# Reshaping a nanobody against the regulatory protein ArsR

The target is ArsR, a bacterial regulatory protein, shown here with a sequence that may cover a single domain: MTRESDGPAVAQLELGAVLSALADPHRRRIVTELVIAPEDVERSCSSFQAPVSKSTMTHHFKVLSDSGLIRTTDYGNRKGVTLRRTDLNTRFPGLLDLLASEATP

The starting binder is a nanobody (VHH): QLQLQESGPGLVKPSETLSLTCTVSGGYSVSDRAIHGWIRQPPGKGLEWIGHIFYSGNTLYEPSLENRVTISVDTSKNQFSLKLSSVTAADTAVYYCARYDISTSRHHRGQGTLVTVSS

Predicted complex (target, then binder):
């Protein structure tokens, strides 16, 4: 079991990279769903469904991870996704709140 | 002081429907601009997301459970509920109701109730 834990450290999070990652509506929805999810809950990558291919979804998770928005954990037979909530609230106060407030149910 | 309290049977027979209710109190409403949902923790495992219902009435469910799960709201009793049909031993878990309050960006979770699926 290999745990993938990191994109950039908290001090190396860049607003431009984060905003670029959030420009895509599918990536933005993934993050917004993680914001509203209960704390400490990991969601499977497969629980995020969109009208796109699996390879496109894998790319989306990589972009989100590289930007520092999420952390993925590889269990071999599945991947889990968590939001880097504390890091993002520390570096960009109010960003996650804004995403949640703009969510369209 | 928001309060969330789970209620329902602690024992459910296989193939039957698990039915839980969460009562919202402390001056808060299920009709608030909030998102209400359910998570569970099977023995020896981490927390698993089941699904939630938005203040719009729209629902979103974990795909592996989608065909067996219903989350609904009863505004007259200030409650929301979980029904999980066709249960097996794999559905044994501590079930928590949860709320995300959009205006305050706060997560709340009940204290949990153990549901055992056993014949």
């Amino acid at each position: 079991m290999t745990r993938e834990s990191d994109g950039p450290a908290v001090a190396q999070l860049e607003l431009g990279a984060v905003l670029s990652a959030l420009a895509d509506p599918h990536r933005r929805r993934i993050v917004t769903e993680l914001v509203i999810a209960p704390e400490d809950v990991e969601r499977s990558c497969s629980s995020f469904q969109a009208p796109v291919s699996k390879s496109t979804m894998t790319h989306h998770f990589k972009v989100l991870s590289d930007s520092g928005l999420i952390r993925t954990t590889d269990y071999g037979n599945r991947k889990g996704v968590t939001l880097r909530r504390t890091d993002l609230n520390t570096r960009f106060p109010g960003l996650l709140d804004l995403l949640a407030s703009e969510a369209t149910p | 002081q928001l309060q969330l309290q789970e209620s329902g049977p602690g024992l459910v027979k296989p193939s039957e429907t698990l039915s839980l209710t969460c009562t919202v109190s402390g001056g808060y409403s299920v009709s608030d601009r909030a998102i209400h949902g359910w998570i569970r923790q099977p023995p020896g495992k981490g927390l698993e997301w089941i699904g939630h219902i938005f203040y719009s009435g729209n629902t979103l469910y974990e795909p592996s459970l989608e065909n067996r799960v219903t989350i609904s709201v009863d505004t007259s009793k200030n409650q929301f509920s979980l029904k999980l049909s066709s249960v097996t031993a794999a559905d044994t878990a501590v079930y928590y109701c949860a709320r995300y309050d959009i205006s305050t960006s706060r997560h709340h979770r009940g204290q949990g109730t153990l549901v055992t699926v056993s014949s």

The site combines helix and loop residues, mostly from two stretches of the target, Glu33 to Gln49 and Asp97 to the terminal Pro105. Each chain is numbered sequentially, with no antibody numbering scheme.

Every structure and effect described here is predicted, and none is measured. Each round makes one swap in the template, the best binder so far.

## Phenylalanine in place of Tyr100

The binder's Tyr100, in CDR3, rests against target Ile36 and Ala100. What happens when phenylalanine replaces it, removing the hydroxyl?

Computed binding goes up, and the swap joins the template. Phe100 touches the same two residues. Both are nonpolar, so they probably suit a plain ring better than one carrying a hydroxyl that needs a partner.

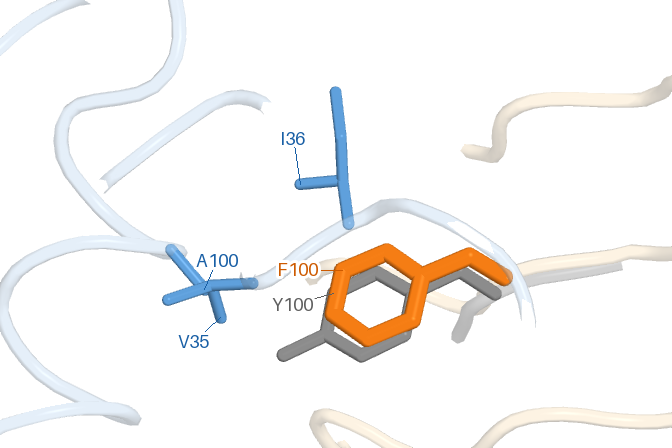
Phenylalanine (new, orange) in place of Tyr100 (old, gray), with target Val35, Ile36 and Ala100 in blue. Throughout, dashed lines are the polar contacts of just the one model drawn; the text goes by what most predictions agree on, which may be fewer bonds.

## Tyrosine in place of Phe54

In CDR2, Phe54 lies against target Ile36 and Pro105. What does adding a hydroxyl do here?

The predicted effect is large and positive, and Tyr54 is carried forward. It keeps the Pro105 contact and hydrogen-bonds to target Glu33, as the binder's His52 now does too. Supplying that carboxylate with donors likely explains the gain.

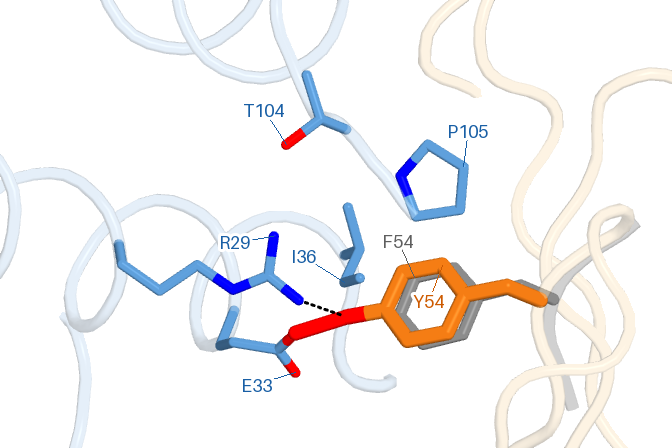
Tyrosine in place of Phe54, with target Arg29, Glu33, Ile36, Thr104 and Pro105.

## Phenylalanine in place of His107

His107, in CDR3, hydrogen-bonds to the target backbone at Val35 and Ala37 and touches Pro38 and Glu39. How does a phenylalanine ring compare?

It underperforms in silico by a wide margin, so histidine stays. Phe107 contacts target Ala37 and Pro38 but makes no hydrogen bonds. A ring without nitrogens cannot satisfy the polar backbone groups, which is the probable cost.

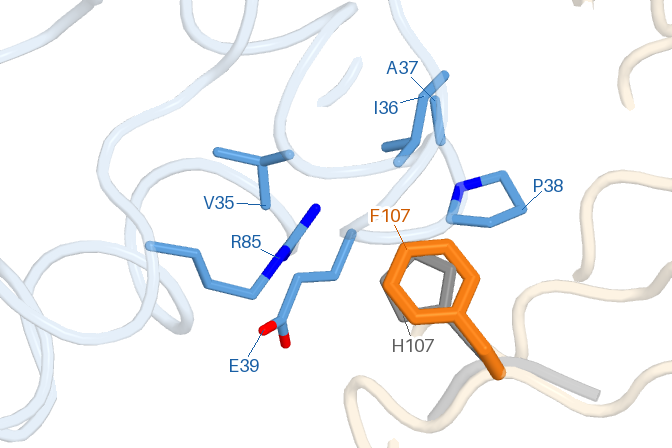
Phenylalanine in place of His107, with target Val35 to Glu39 and Arg85.

## Glutamate in place of His107

Glutamate offers a polar, charged side chain where His107 bonds to the backbone of target Val35 and Ala37. Which way does the prediction move?

Computed binding goes down sharply, and the swap is dropped. Glu107 touches only target Pro38, and new contacts from binder Asn58 to target Pro105 and binder Phe100 to target Val35 do not compensate. A carboxylate cannot donate to backbone carbonyls, and target Glu39 may also repel it.

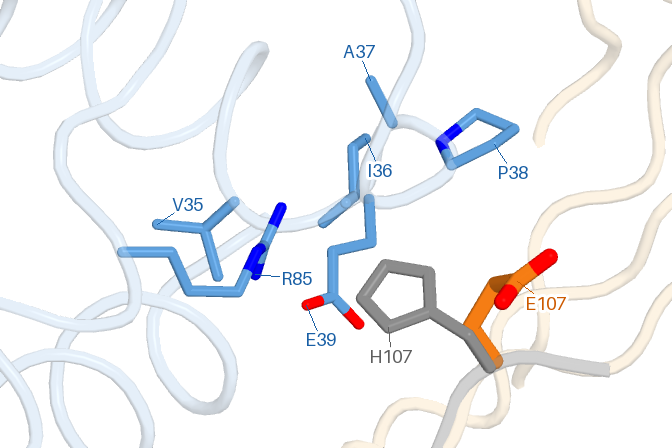
Glutamate in place of His107, with target Val35 to Glu39 and Arg85.

## Isoleucine in place of Phe100

The template's Phe100 sits against target Ile36 and Ala100. What follows from isoleucine, also nonpolar but smaller and branched?

The predicted effect is strongly negative, and Phe100 remains. The variant cannot be placed reliably on the target, so there are no contacts to interpret. The ring's reach and flat face may matter as much as its nonpolar character.

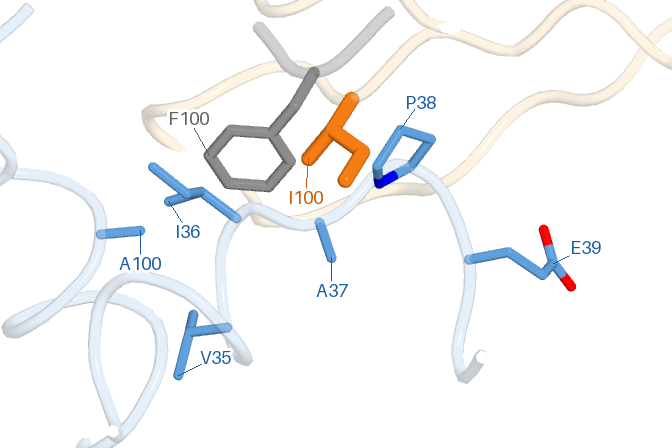
Isoleucine in place of Phe100, with target Val35 to Glu39 and Ala100.

## Glutamate in place of Ser105

Ser105, in CDR3, touches target Asp97. How does the binder fare with the longer glutamate?

It underperforms in silico, and serine is kept. Glu105 contacts target Asp97 and Ala100, but brings its negative charge close to the aspartate's. Repulsion probably outweighs the added contact.

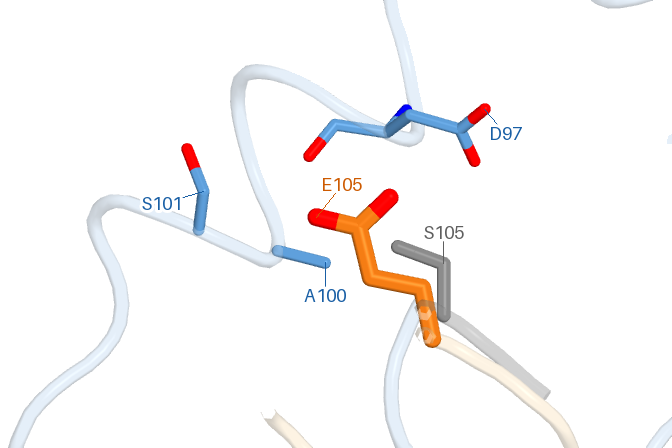
Glutamate in place of Ser105, with target Asp97, Ala100 and Ser101.

## Arginine in place of Tyr54

The binder's Tyr54 hydrogen-bonds to target Glu33 and leans on Pro105. What does a positively charged arginine do?

Computed binding is about level, and the template keeps tyrosine. Arg54 forms a salt bridge with target Glu33, bonds to the Thr104 backbone and still touches Pro105, while binder His52 loses its bond to Glu33. These changes plausibly cancel. Arginine and tyrosine both give Glu33 a polar partner, which phenylalanine cannot.

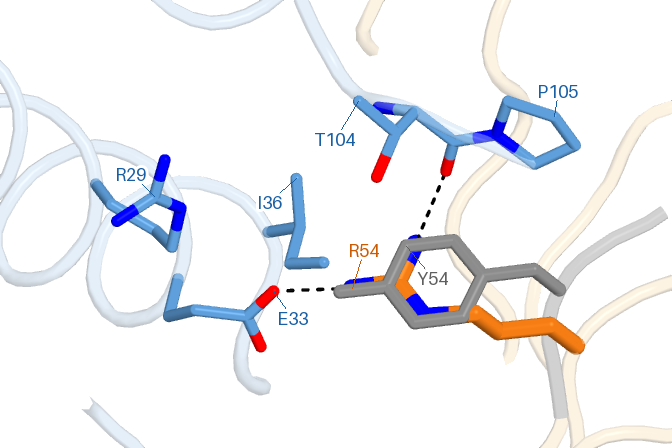
Arginine in place of Tyr54, with target Arg29, Glu33, Ile36, Thr104 and Pro105.

## Leucine in place of His107

Besides its backbone bonds, the binder's His107 presses against target Pro38 and Glu39. What is the effect of an aliphatic leucine there?

Computed binding goes down steeply, leaving the template unchanged. No dependable bound arrangement emerges. Leucine's side chain cannot hydrogen-bond, so it presumably shares phenylalanine's shortcoming at this position.

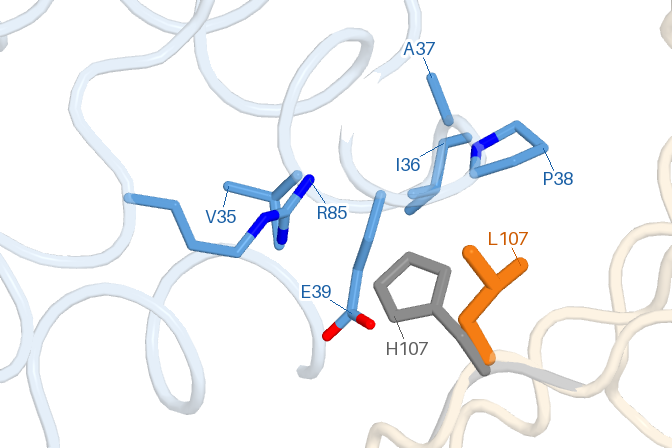
Leucine in place of His107, overlaid on the earlier design's pose, with target Val35 to Glu39 and Arg85.

## Leucine in place of Phe100

Leucine branches at the same carbon as phenylalanine. How does it serve where the binder's Phe100 meets target Ile36 and Ala100?

The variant underperforms heavily in silico and is set aside. Its position on the target is uncertain. Together with the isoleucine result, this suggests that a smaller aliphatic group cannot cover the patch as the ring does.

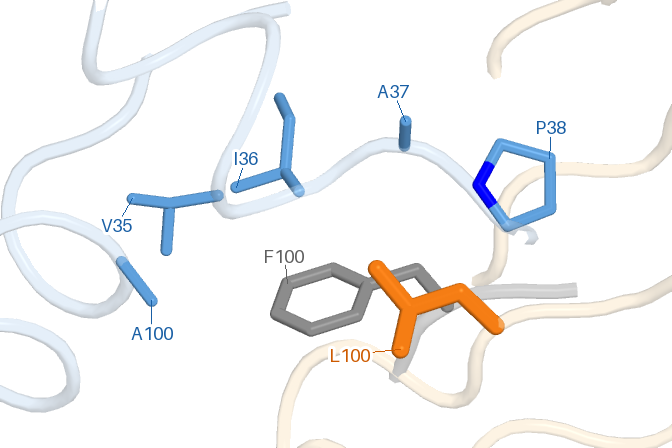
Leucine in place of Phe100, with target Val35 to Pro38 and Ala100.

## Valine in place of His52

His52, in CDR2, shares target Glu33 as a hydrogen-bond partner with binder Tyr54. What comes of putting valine at position 52?

The predicted effect is negative, so His52 stays. Val52 makes no consistent target contact, and Tyr54 also loses its bond to Glu33. The histidine may help hold the glutamate where the tyrosine can reach it.

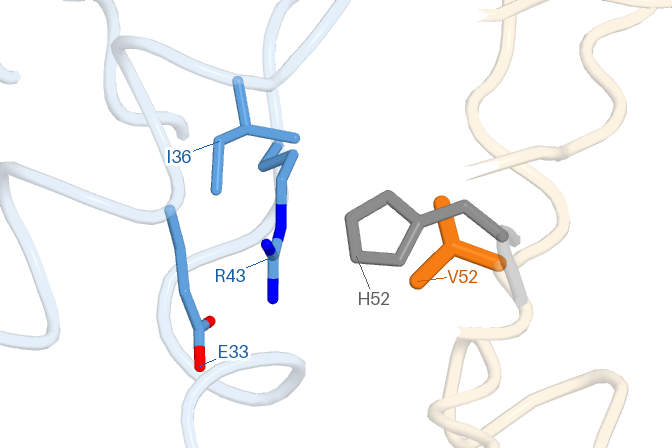
Valine in place of His52, with target Glu33, Ile36 and Arg43.

## Asparagine in place of Arg33

The binder's Arg33, in CDR1, only grazes target Ser101. Does a swap to asparagine make a difference?

Computed binding goes down, and arginine is retained. Asn33 has no lasting contact with the target, and binder Tyr55 loses touch with target Pro105. The effect may be indirect, as these contacts do not clearly explain it.

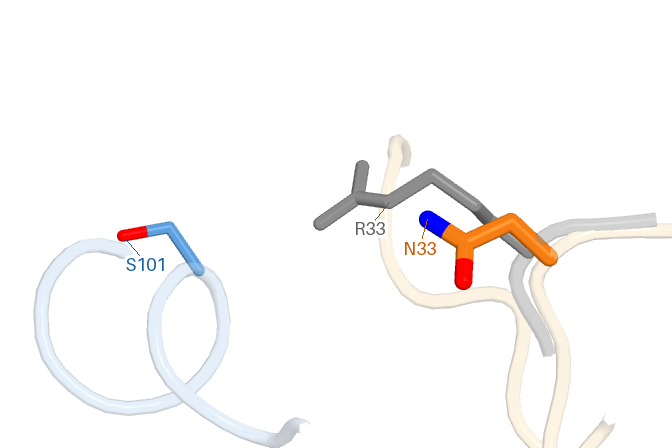
Asparagine in place of Arg33, with target Ser101.

## Threonine in place of Ser56

Ser56, in CDR2, lies against target Pro105. What does threonine's extra methyl group do?

This variant outperforms the template in silico and replaces it. Thr56 still touches Pro105. Binder Tyr54 gains a contact with target Thr104 and binder Asn58 gains one with Pro105, while binder Tyr55 loses its own with that proline. The branched side chain may settle CDR2 more snugly around the target's tail.

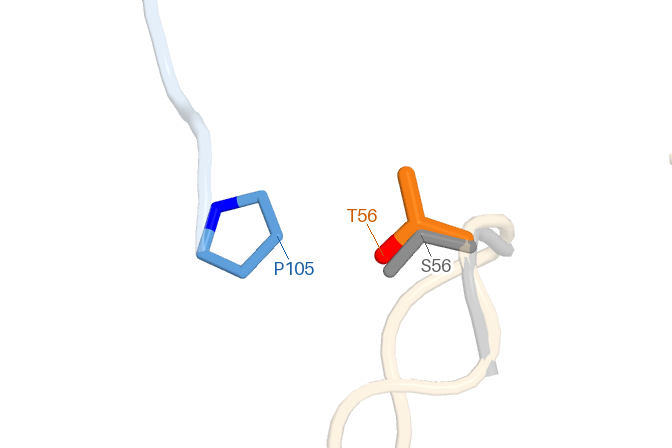
Threonine in place of Ser56, with target Pro105.

## Tryptophan in place of Phe100

Tryptophan is aromatic like the binder's Phe100, but larger. How does it do against target Ile36 and Ala100?

A large negative effect is predicted, and phenylalanine stays. The model yields no trustworthy complex. The double ring may be too bulky for a space that accepts phenylalanine and, less well, tyrosine.

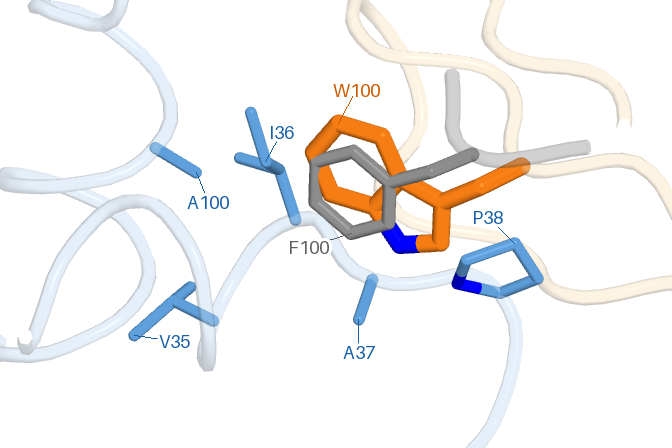
Tryptophan in place of Phe100, with target Val35 to Pro38 and Ala100.

## Isoleucine in place of His107

In the current template, His107 bonds to the backbone of target Val35, Ile36 and Ala37 and touches Pro38 and Glu39. What happens with isoleucine?

Computed binding goes far down, and the swap is discarded. As with leucine, the bound geometry is unresolved. Loss of the backbone hydrogen bonds is again the likeliest cause.

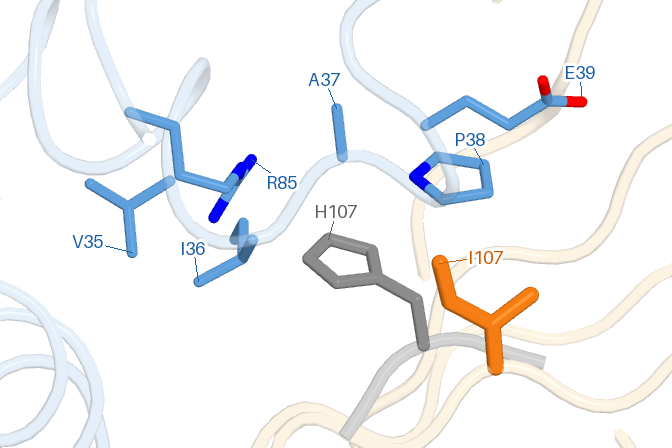
Isoleucine in place of His107, with target Val35 to Glu39 and Arg85.

## Histidine in place of Ile102

Ile102, in CDR3, rests on target Ser101. How does the more polar histidine compare?

It underperforms greatly in silico, so Ile102 remains. His102 merely brushes target Ile36, Ala100 and Ala103, and binder Tyr54 loses its contact with target Thr104. The ring seems to trade one close fit for loose ones, perhaps disturbing the target's tail.

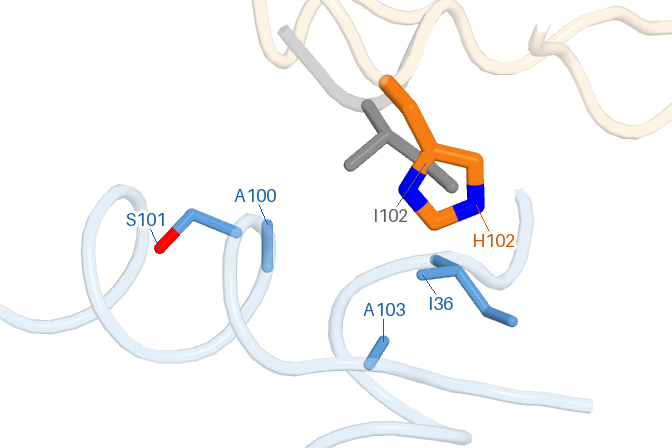
Histidine in place of Ile102, with target Ile36, Ala100, Ser101 and Ala103.

## Histidine in place of Arg33

The binder's Arg33 still makes only glancing contact with target Ser101. What does histidine do in its place?

The predicted effect is roughly neutral, and the template keeps arginine. His33 has no stable target contact. Neither does asparagine, which fares worse, so direct contacts do not explain their difference.

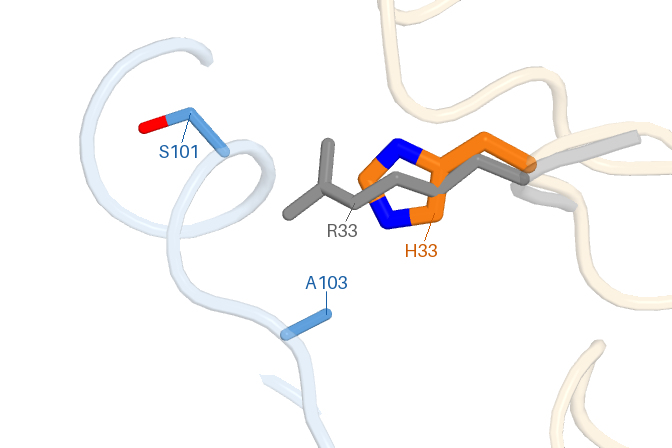
Histidine in place of Arg33, with target Ser101 and Ala103.

## What this target wants from a binder

The best design carries tyrosine in place of Phe54, threonine in place of Ser56 and phenylalanine in place of Tyr100. It far outperforms the starting nanobody in silico, and its interface is modelled with confidence.

Its sequence is: QLQLQESGPGLVKPSETLSLTCTVSGGYSVSDRAIHGWIRQPPGKGLEWIGHIYYTGNTLYEPSLENRVTISVDTSKNQFSLKLSSVTAADTAVYYCARFDISTSRHHRGQGTLVTVSS

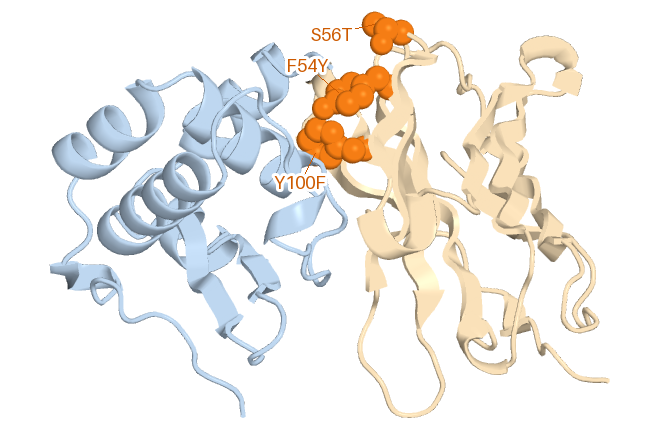
The whole final complex, with the target pale blue, the binder pale orange and the changed side chains as orange spheres.

In CDR3, the predictions favor histidine at 107 to bond with the target backbone from Val35 to Ala37, and a phenyl ring at 100 to cover target Ile36 and Ala100. They also prefer isoleucine at 102 against target Ser101, and the small, uncharged serine at 105 beside target Asp97.

In CDR2, they favor hydrogen-bond donors for target Glu33: histidine at 52 and tyrosine at 54, where arginine does about as well. Threonine at 56 suits target Pro105. The modelled framework adds contacts, including Trp49 against target Val41, Arg43 and Ser47 and a salt bridge from Arg109 to target Asp40, though no round tests them.

The predictions disfavor nonpolar or acidic side chains at binder position 107, aliphatic or oversized ones at 100, and histidine at 102. Smaller predicted penalties come with valine at 52, asparagine at 33 and a negative charge facing target Asp97.